# Tuning a nanobody against Synaptopodin 2-like protein

The starting design is a 112-residue nanobody that sits across strands and an adjoining loop of its target, a sequence from Synaptopodin 2-like protein. All structures and binding effects here are computed, so read them as predictions rather than measurements.

Target: MGIGDYVCVTIGGGAPWGFRLQGGKEHKQPLQVTKVRKKSKACRAGLCEGDELISINSKPCSELTHSEAMQLIDGSSETLQILIKR

Starting nanobody: EVQLVESGGGLVQAGGSLRLSCVASGILPANSYLAWYRQPPGNERDWVATILIGQPSYADSVKGRFTVSRDNAKNTLYLQMNSLEPEDTATYYCWDFIREIWGQGTLVTVSS

Numbering runs sequentially along each chain, without an antibody scheme. In the binder's CDR2, Thr50, Gln55 and Ser57 gather around target Ser58, while Leu52 meets target Gln81 and Ile53 meets target Cys8. Tyr33 in CDR1 rests on target Leu83. In CDR3, Phe97 covers target Ile54 and Pro60, and Ile98 lies against target Tyr6. Framework Trp47 leans on target Lys59, Pro60 and Glu63.

Each round modifies the parent, meaning the best design so far.

## Round 1: Y33D/F97Y

Y33D/F97Y is predicted to bind worse. The parent's Tyr33 and Phe97 cover nonpolar target residues Leu83, Ile54 and Pro60, and the variant has no reliable pose. A carboxylate and an added hydroxyl plausibly suit this surface poorly, since both are costly to pull out of water.

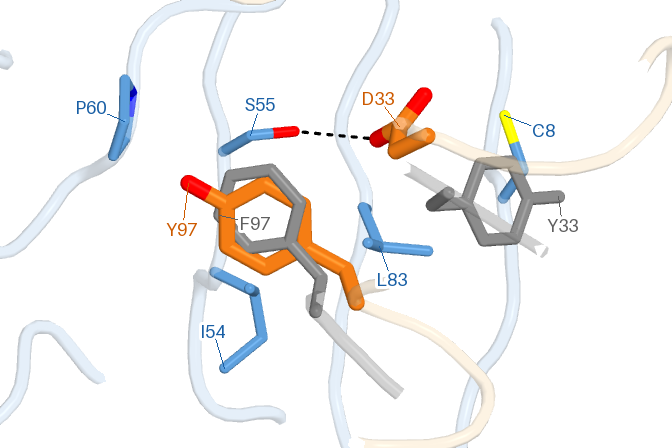
Y33D/F97Y near target Ile54, Pro60 and Leu83, with old side chains gray, new ones orange and target residues blue. The close-ups each come from a single predicted structure, whose polar contacts are dashed; only those that persist from model to model count as bonds in the text.

## Round 2: Y33M/I51Y/L52Y

Together, Y33M/I51Y/L52Y are predicted to be damaging. Binder Tyr33 and Leu52 originally meet target Leu83 and Gln81, while Ile51 has no lasting target contact. The new arrangement is uncertain, though neighboring tyrosines may crowd CDR2.

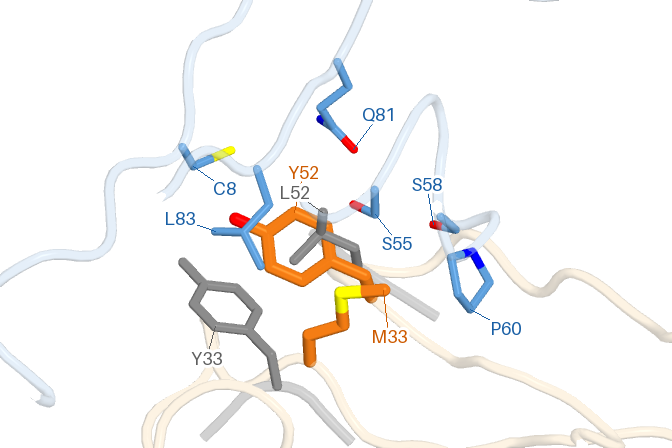
Y33M and L52Y beside target Cys8, Gln81 and Leu83.

## Round 3: P56L/R99D

The prediction for P56L/R99D is worse binding. Binder Pro56 makes no consistent contact, Arg99 only grazes target Ile3, and the variant cannot be placed confidently. The contacts do not explain this loss.

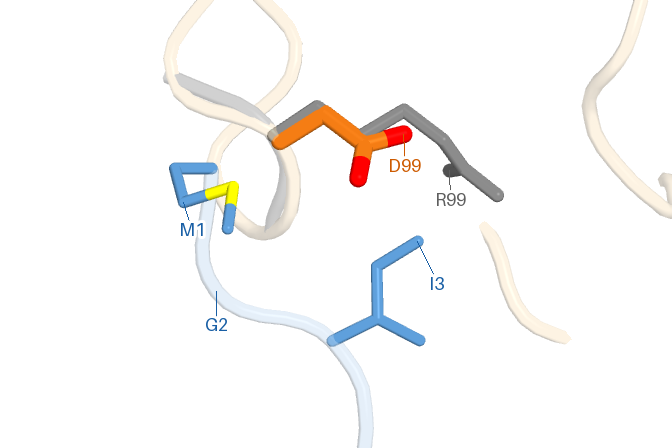
R99D overlaid on the parent's pose, near target Met1, Gly2 and Ile3.

## Round 4: Y33W/I53S

Y33W/I53S is predicted to be damaging. It enlarges the ring facing target Leu83 and puts a small polar side chain where isoleucine meets target Cys8. Crowding or lost nonpolar contact could be responsible, but no dependable pose emerges.

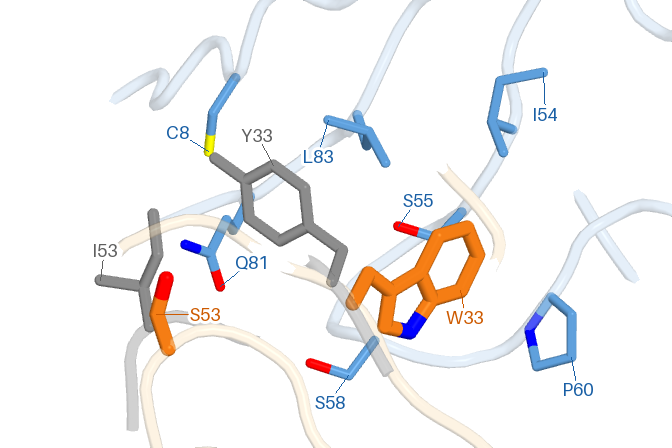
Y33W/I53S with target Cys8, Gln81 and Leu83.

## Round 5: I53M/R99F

With I53M/R99F, the nanobody is predicted to bind worse. The side chain on target Cys8 becomes more flexible, and the arginine skimming target Ile3 becomes an uncharged aromatic. The variant's placement is unclear, and so is the cause.

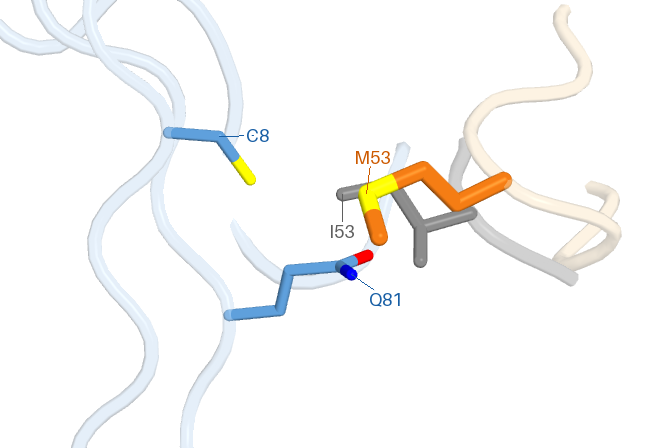
I53M beside target Cys8 and Gln81.

## Round 6: T50D/E100Y

T50D/E100Y is predicted to be damaging. Binder Thr50 hydrogen-bonds to the backbone of target Ser58, and Glu100 lightly touches target Tyr6 and Lys85. No trustworthy pose results, but burying a charge at the loop or removing one near the lysine could be costly.

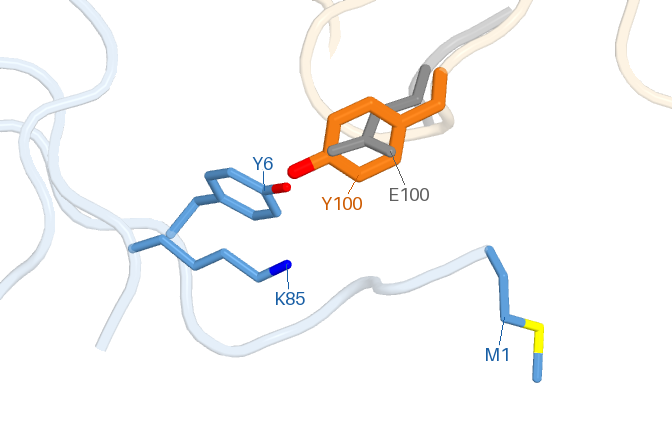
E100Y superimposed on the parent's pose, near target Tyr6 and Lys85.

## Round 7: Y33L/S57A

Y33L/S57A is predicted to be tolerated, with binding about unchanged. Binder Leu33 keeps target Leu83 and adds Ser55, while Ala57 keeps target Ser58 and adds Lys59. Apparently neither the aromatic ring nor the serine hydroxyl is essential. The starting design remains the parent.

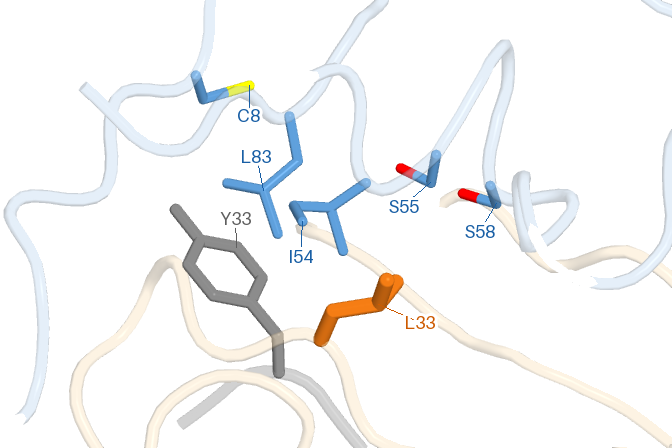
Y33L among target Ser55, Ser58 and Leu83.

## Round 8: T50S/S57A/I98N

T50S/S57A/I98N is predicted to be advantageous and becomes the parent. Binder Ala57 again reaches target Lys59 as well as Ser58, and the unchanged Tyr33 gains target Ile54. Binder Ser50 loses the threonine's hydrogen bond and only brushes target Ser58 and Pro60, while Asn98 sits loosely by target Ile3 and Tyr6.

Smaller side chains may let the binder settle differently against the loop. Some contacts weaken, however, so the explanation is incomplete and no single replacement earns the credit.

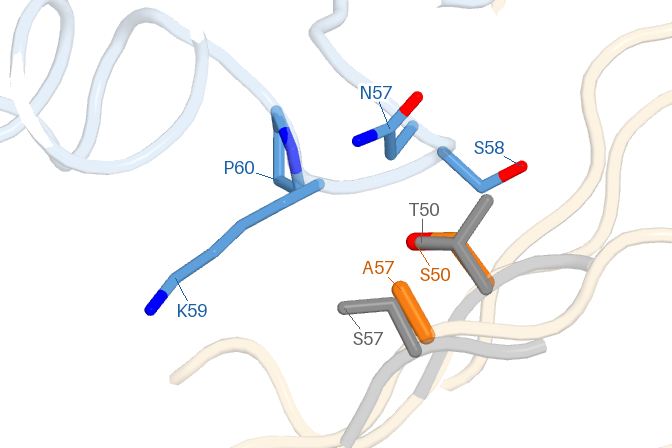
T50S and S57A along target Asn57, Ser58, Lys59 and Pro60.

## Round 9: A57W/E100S

A57W/E100S is predicted to bind far worse. Binder Ala57 lies directly against target Ser58 and Lys59, where tryptophan probably lacks room. The binder also loses the Glu100 charge near target Lys85, and without a credible pose both remain suspects.

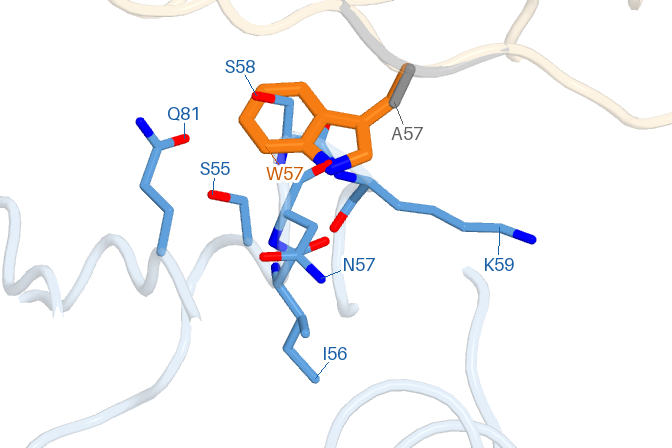
A57W laid onto the parent's pose, beside target Asn57, Ser58 and Lys59.

## Round 10: Q55L/P56E

Q55L/P56E is predicted to be damaging. Binder Leu55 retains glutamine's contacts with target Asn57 and Gln81 and its backbone hydrogen bond to Ser58, but loses the hydrogen bond to Gln81. Binder Glu56, like the proline, hardly reaches the target. The cost could come from that lost bond or from removing proline's restraint on CDR2.

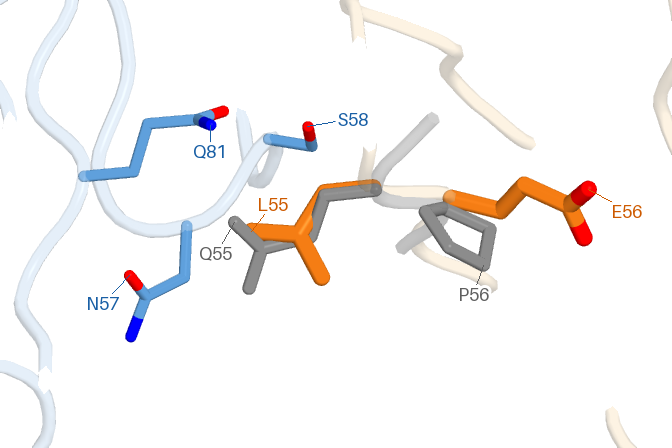
Q55L/P56E with target Asn57, Ser58 and Gln81.

## Round 11: I51L/L52S

Much worse binding is predicted for I51L/L52S. In this parent, Leu52 rests on target Gln81 and Leu83, a surface serine is probably too short and polar to cover. The replacement at binder position 51 might also disturb CDR2, and the variant finds no convincing pose.

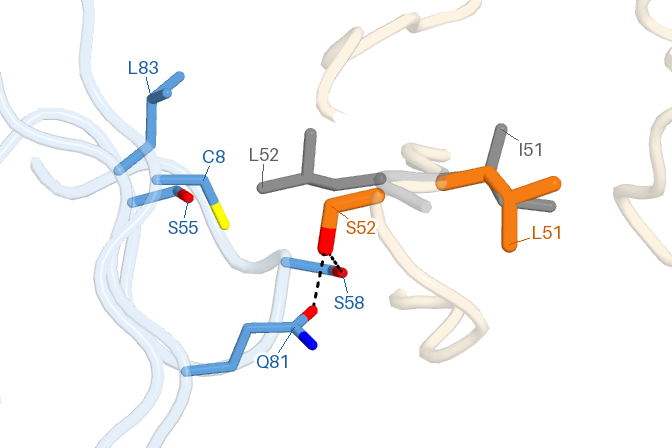
I51L/L52S near target Cys8, Gln81 and Leu83.

## Round 12: S50Q/I51S/Q55I

S50Q/I51S/Q55I is predicted to be severely damaging. It lengthens the side chain near target Ser58 and Pro60, removes hydrophobic bulk at binder position 51, and takes away the amide that bonds to target Gln81. Any of these could matter, as the new contacts are unresolved.

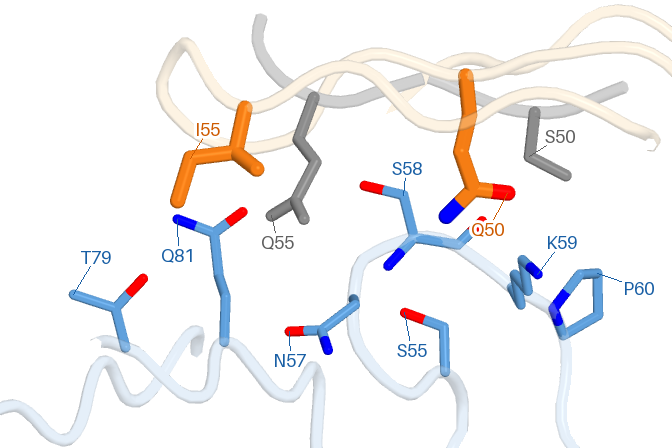
S50Q and Q55I around target Asn57, Ser58, Pro60 and Gln81.

## Round 13: S50N/F97Q

The S50N/F97Q variant is predicted to bind far worse. In the parent, Phe97 lies on target Pro60, with Ser50 close by. Aromatic rings pair well with proline, so polar amides may be a poor exchange here, although there is no reliable pose to check.

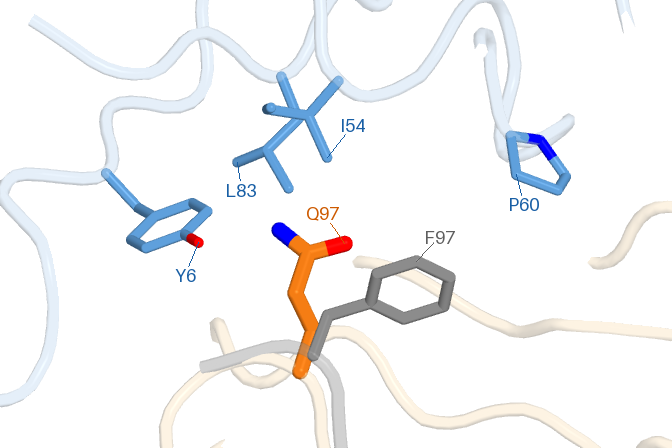
F97Q overlaid on the parent's pose, with target Tyr6, Ile54 and Pro60.

## Round 14: I51V/P56F

I51V/P56F is predicted to be strongly damaging. Binder Ile51 and Pro56 have little direct role at the interface, and both new side chains merely skim target Ser58. Contacts cannot account for so large a loss, which suggests an effect on the shape of CDR2.

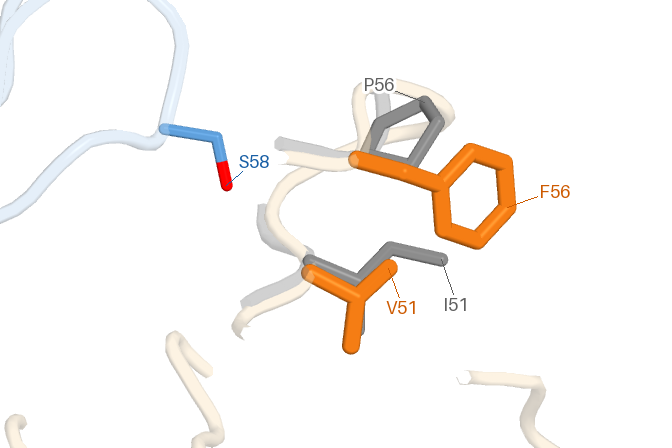
I51V/P56F beside target Ser58.

## Round 15: I53M/Q55L

I53M/Q55L is predicted to bind better, and both replacements carry forward. Binder Met53 gives up target Cys8 for a light touch on Gln81. Binder Leu55 loses the hydrogen bond to target Gln81 but now lies against Ser58 as well as Asn57 and Gln81, keeping its backbone bond to Ser58.

A closer fit along the loop may outweigh those losses. These replacements appear with other partners in rounds 5 and 10, which shows why a losing combination should not rule out its members.

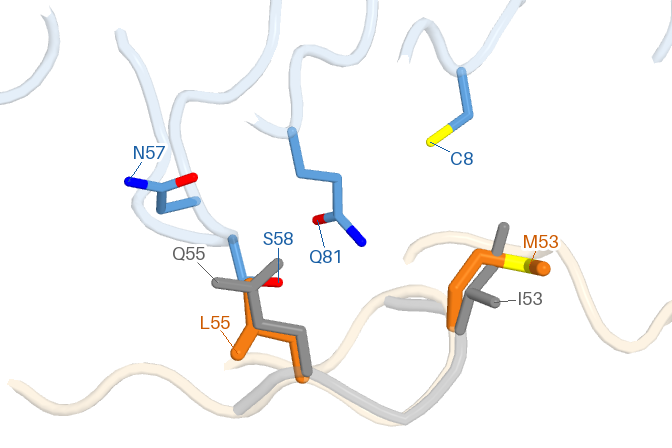
I53M/Q55L with target Cys8, Asn57, Ser58 and Gln81.

## Round 16: P29F/Y33E

P29F/Y33E is predicted to be damaging. The parent's Tyr33 now touches target Ile54, Ser55, Ser58 and Leu83 and hydrogen-bonds to the Ser58 backbone, whereas Glu33 offers only a hydrogen bond to target Ser55. Binder position 29 has no steady contact either way.

Other contacts shift in both directions, including binder Leu52 trading target Leu83 for Cys8. As in round 1, an acid seems ill suited to this partly nonpolar patch.

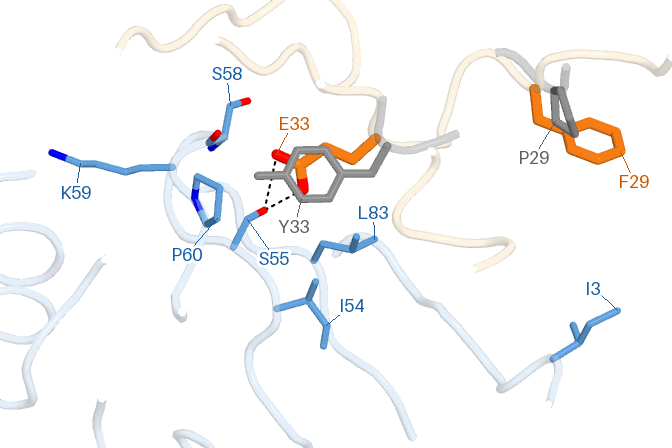
P29F/Y33E with target Ile54, Ser55, Ser58 and Leu83.

## Round 17: Y33L/L52M

Y33L/L52M is predicted to be advantageous and becomes the parent. Binder Leu33 keeps target Ser58 and Leu83 but gives up the tyrosine's other contacts. Binder Met52 retains target Gln81 and Leu83, reaches Cys8, and adds a backbone hydrogen bond to Ser58 alongside the one to Gln81. Nearby, binder Met53 settles onto target Gln81, while Leu55 eases off Ser58.

Flexible methionine may use space freed by the smaller leucine, though the two effects are not separated.

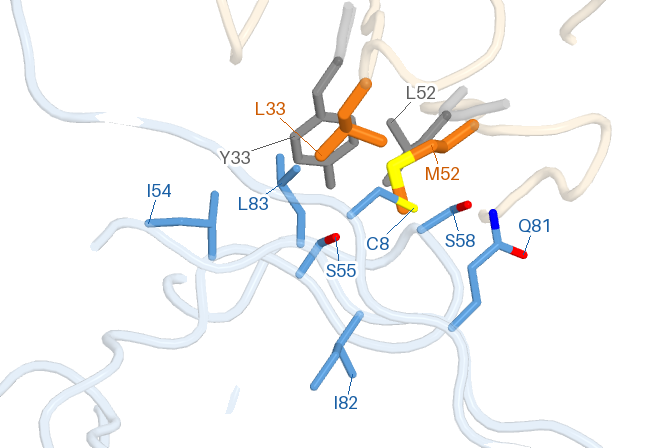
Y33L/L52M against target Cys8, Ser58, Gln81 and Leu83.

## Round 18: L55R/F97W

L55R/F97W is predicted to bind worse, so the parent stays. Binder Arg55 keeps leucine's contacts and adds a hydrogen bond to target Asn57, while Trp97 holds target Ile54 but loses Pro60. The extra bond may not repay the lost proline contact or the cost of desolvating arginine.

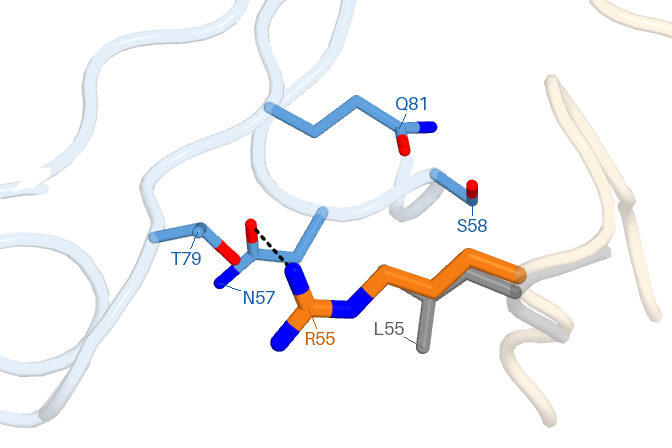
L55R beside target Asn57, Ser58 and Gln81.

## The final design and what the target favors

The best design is the one from round 17, carrying Y33L/T50S/L52M/I53M/Q55L/S57A/I98N. It is predicted to bind far better than the start, with a confidently modeled interface.

Final nanobody: EVQLVESGGGLVQAGGSLRLSCVASGILPANSLLAWYRQPPGNERDWVASIMMGLPAYADSVKGRFTVSRDNAKNTLYLQMNSLEPEDTATYYCWDFNREIWGQGTLVTVSS

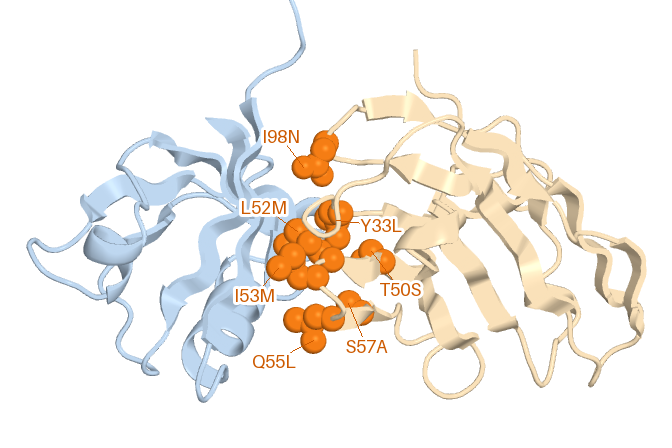
The final complex, with the target pale blue, the binder pale orange and side chains that differ from the start as orange spheres.

The predictions favor medium-sized nonpolar side chains over target Cys8, Gln81 and Leu83, supplied by binder Leu33, Met52, Met53 and Leu55, with CDR2 backbone hydrogen bonds to target Ser58 and Gln81. Small residues suit the target loop: binder Ala57 fits against Ser58 and Lys59, and Ser50 bonds to the Ser58 backbone in the final model. The binder's aromatic Trp47 and Phe97 cover target Pro60. Binder Asn98 and Glu100 meet target Tyr6, with Glu100 hydrogen-bonding to it and forming a salt bridge to target Lys85.

Because every round combines replacements, the cautions are inferences. The predictions disfavor acids at binder position 33, charged or larger polar residues at 50, serine or tyrosine at 52, and bulk at 57. They favor keeping Phe97 and Glu100, along with Ile51 and Pro56, which may shape CDR2 despite scarcely touching the target.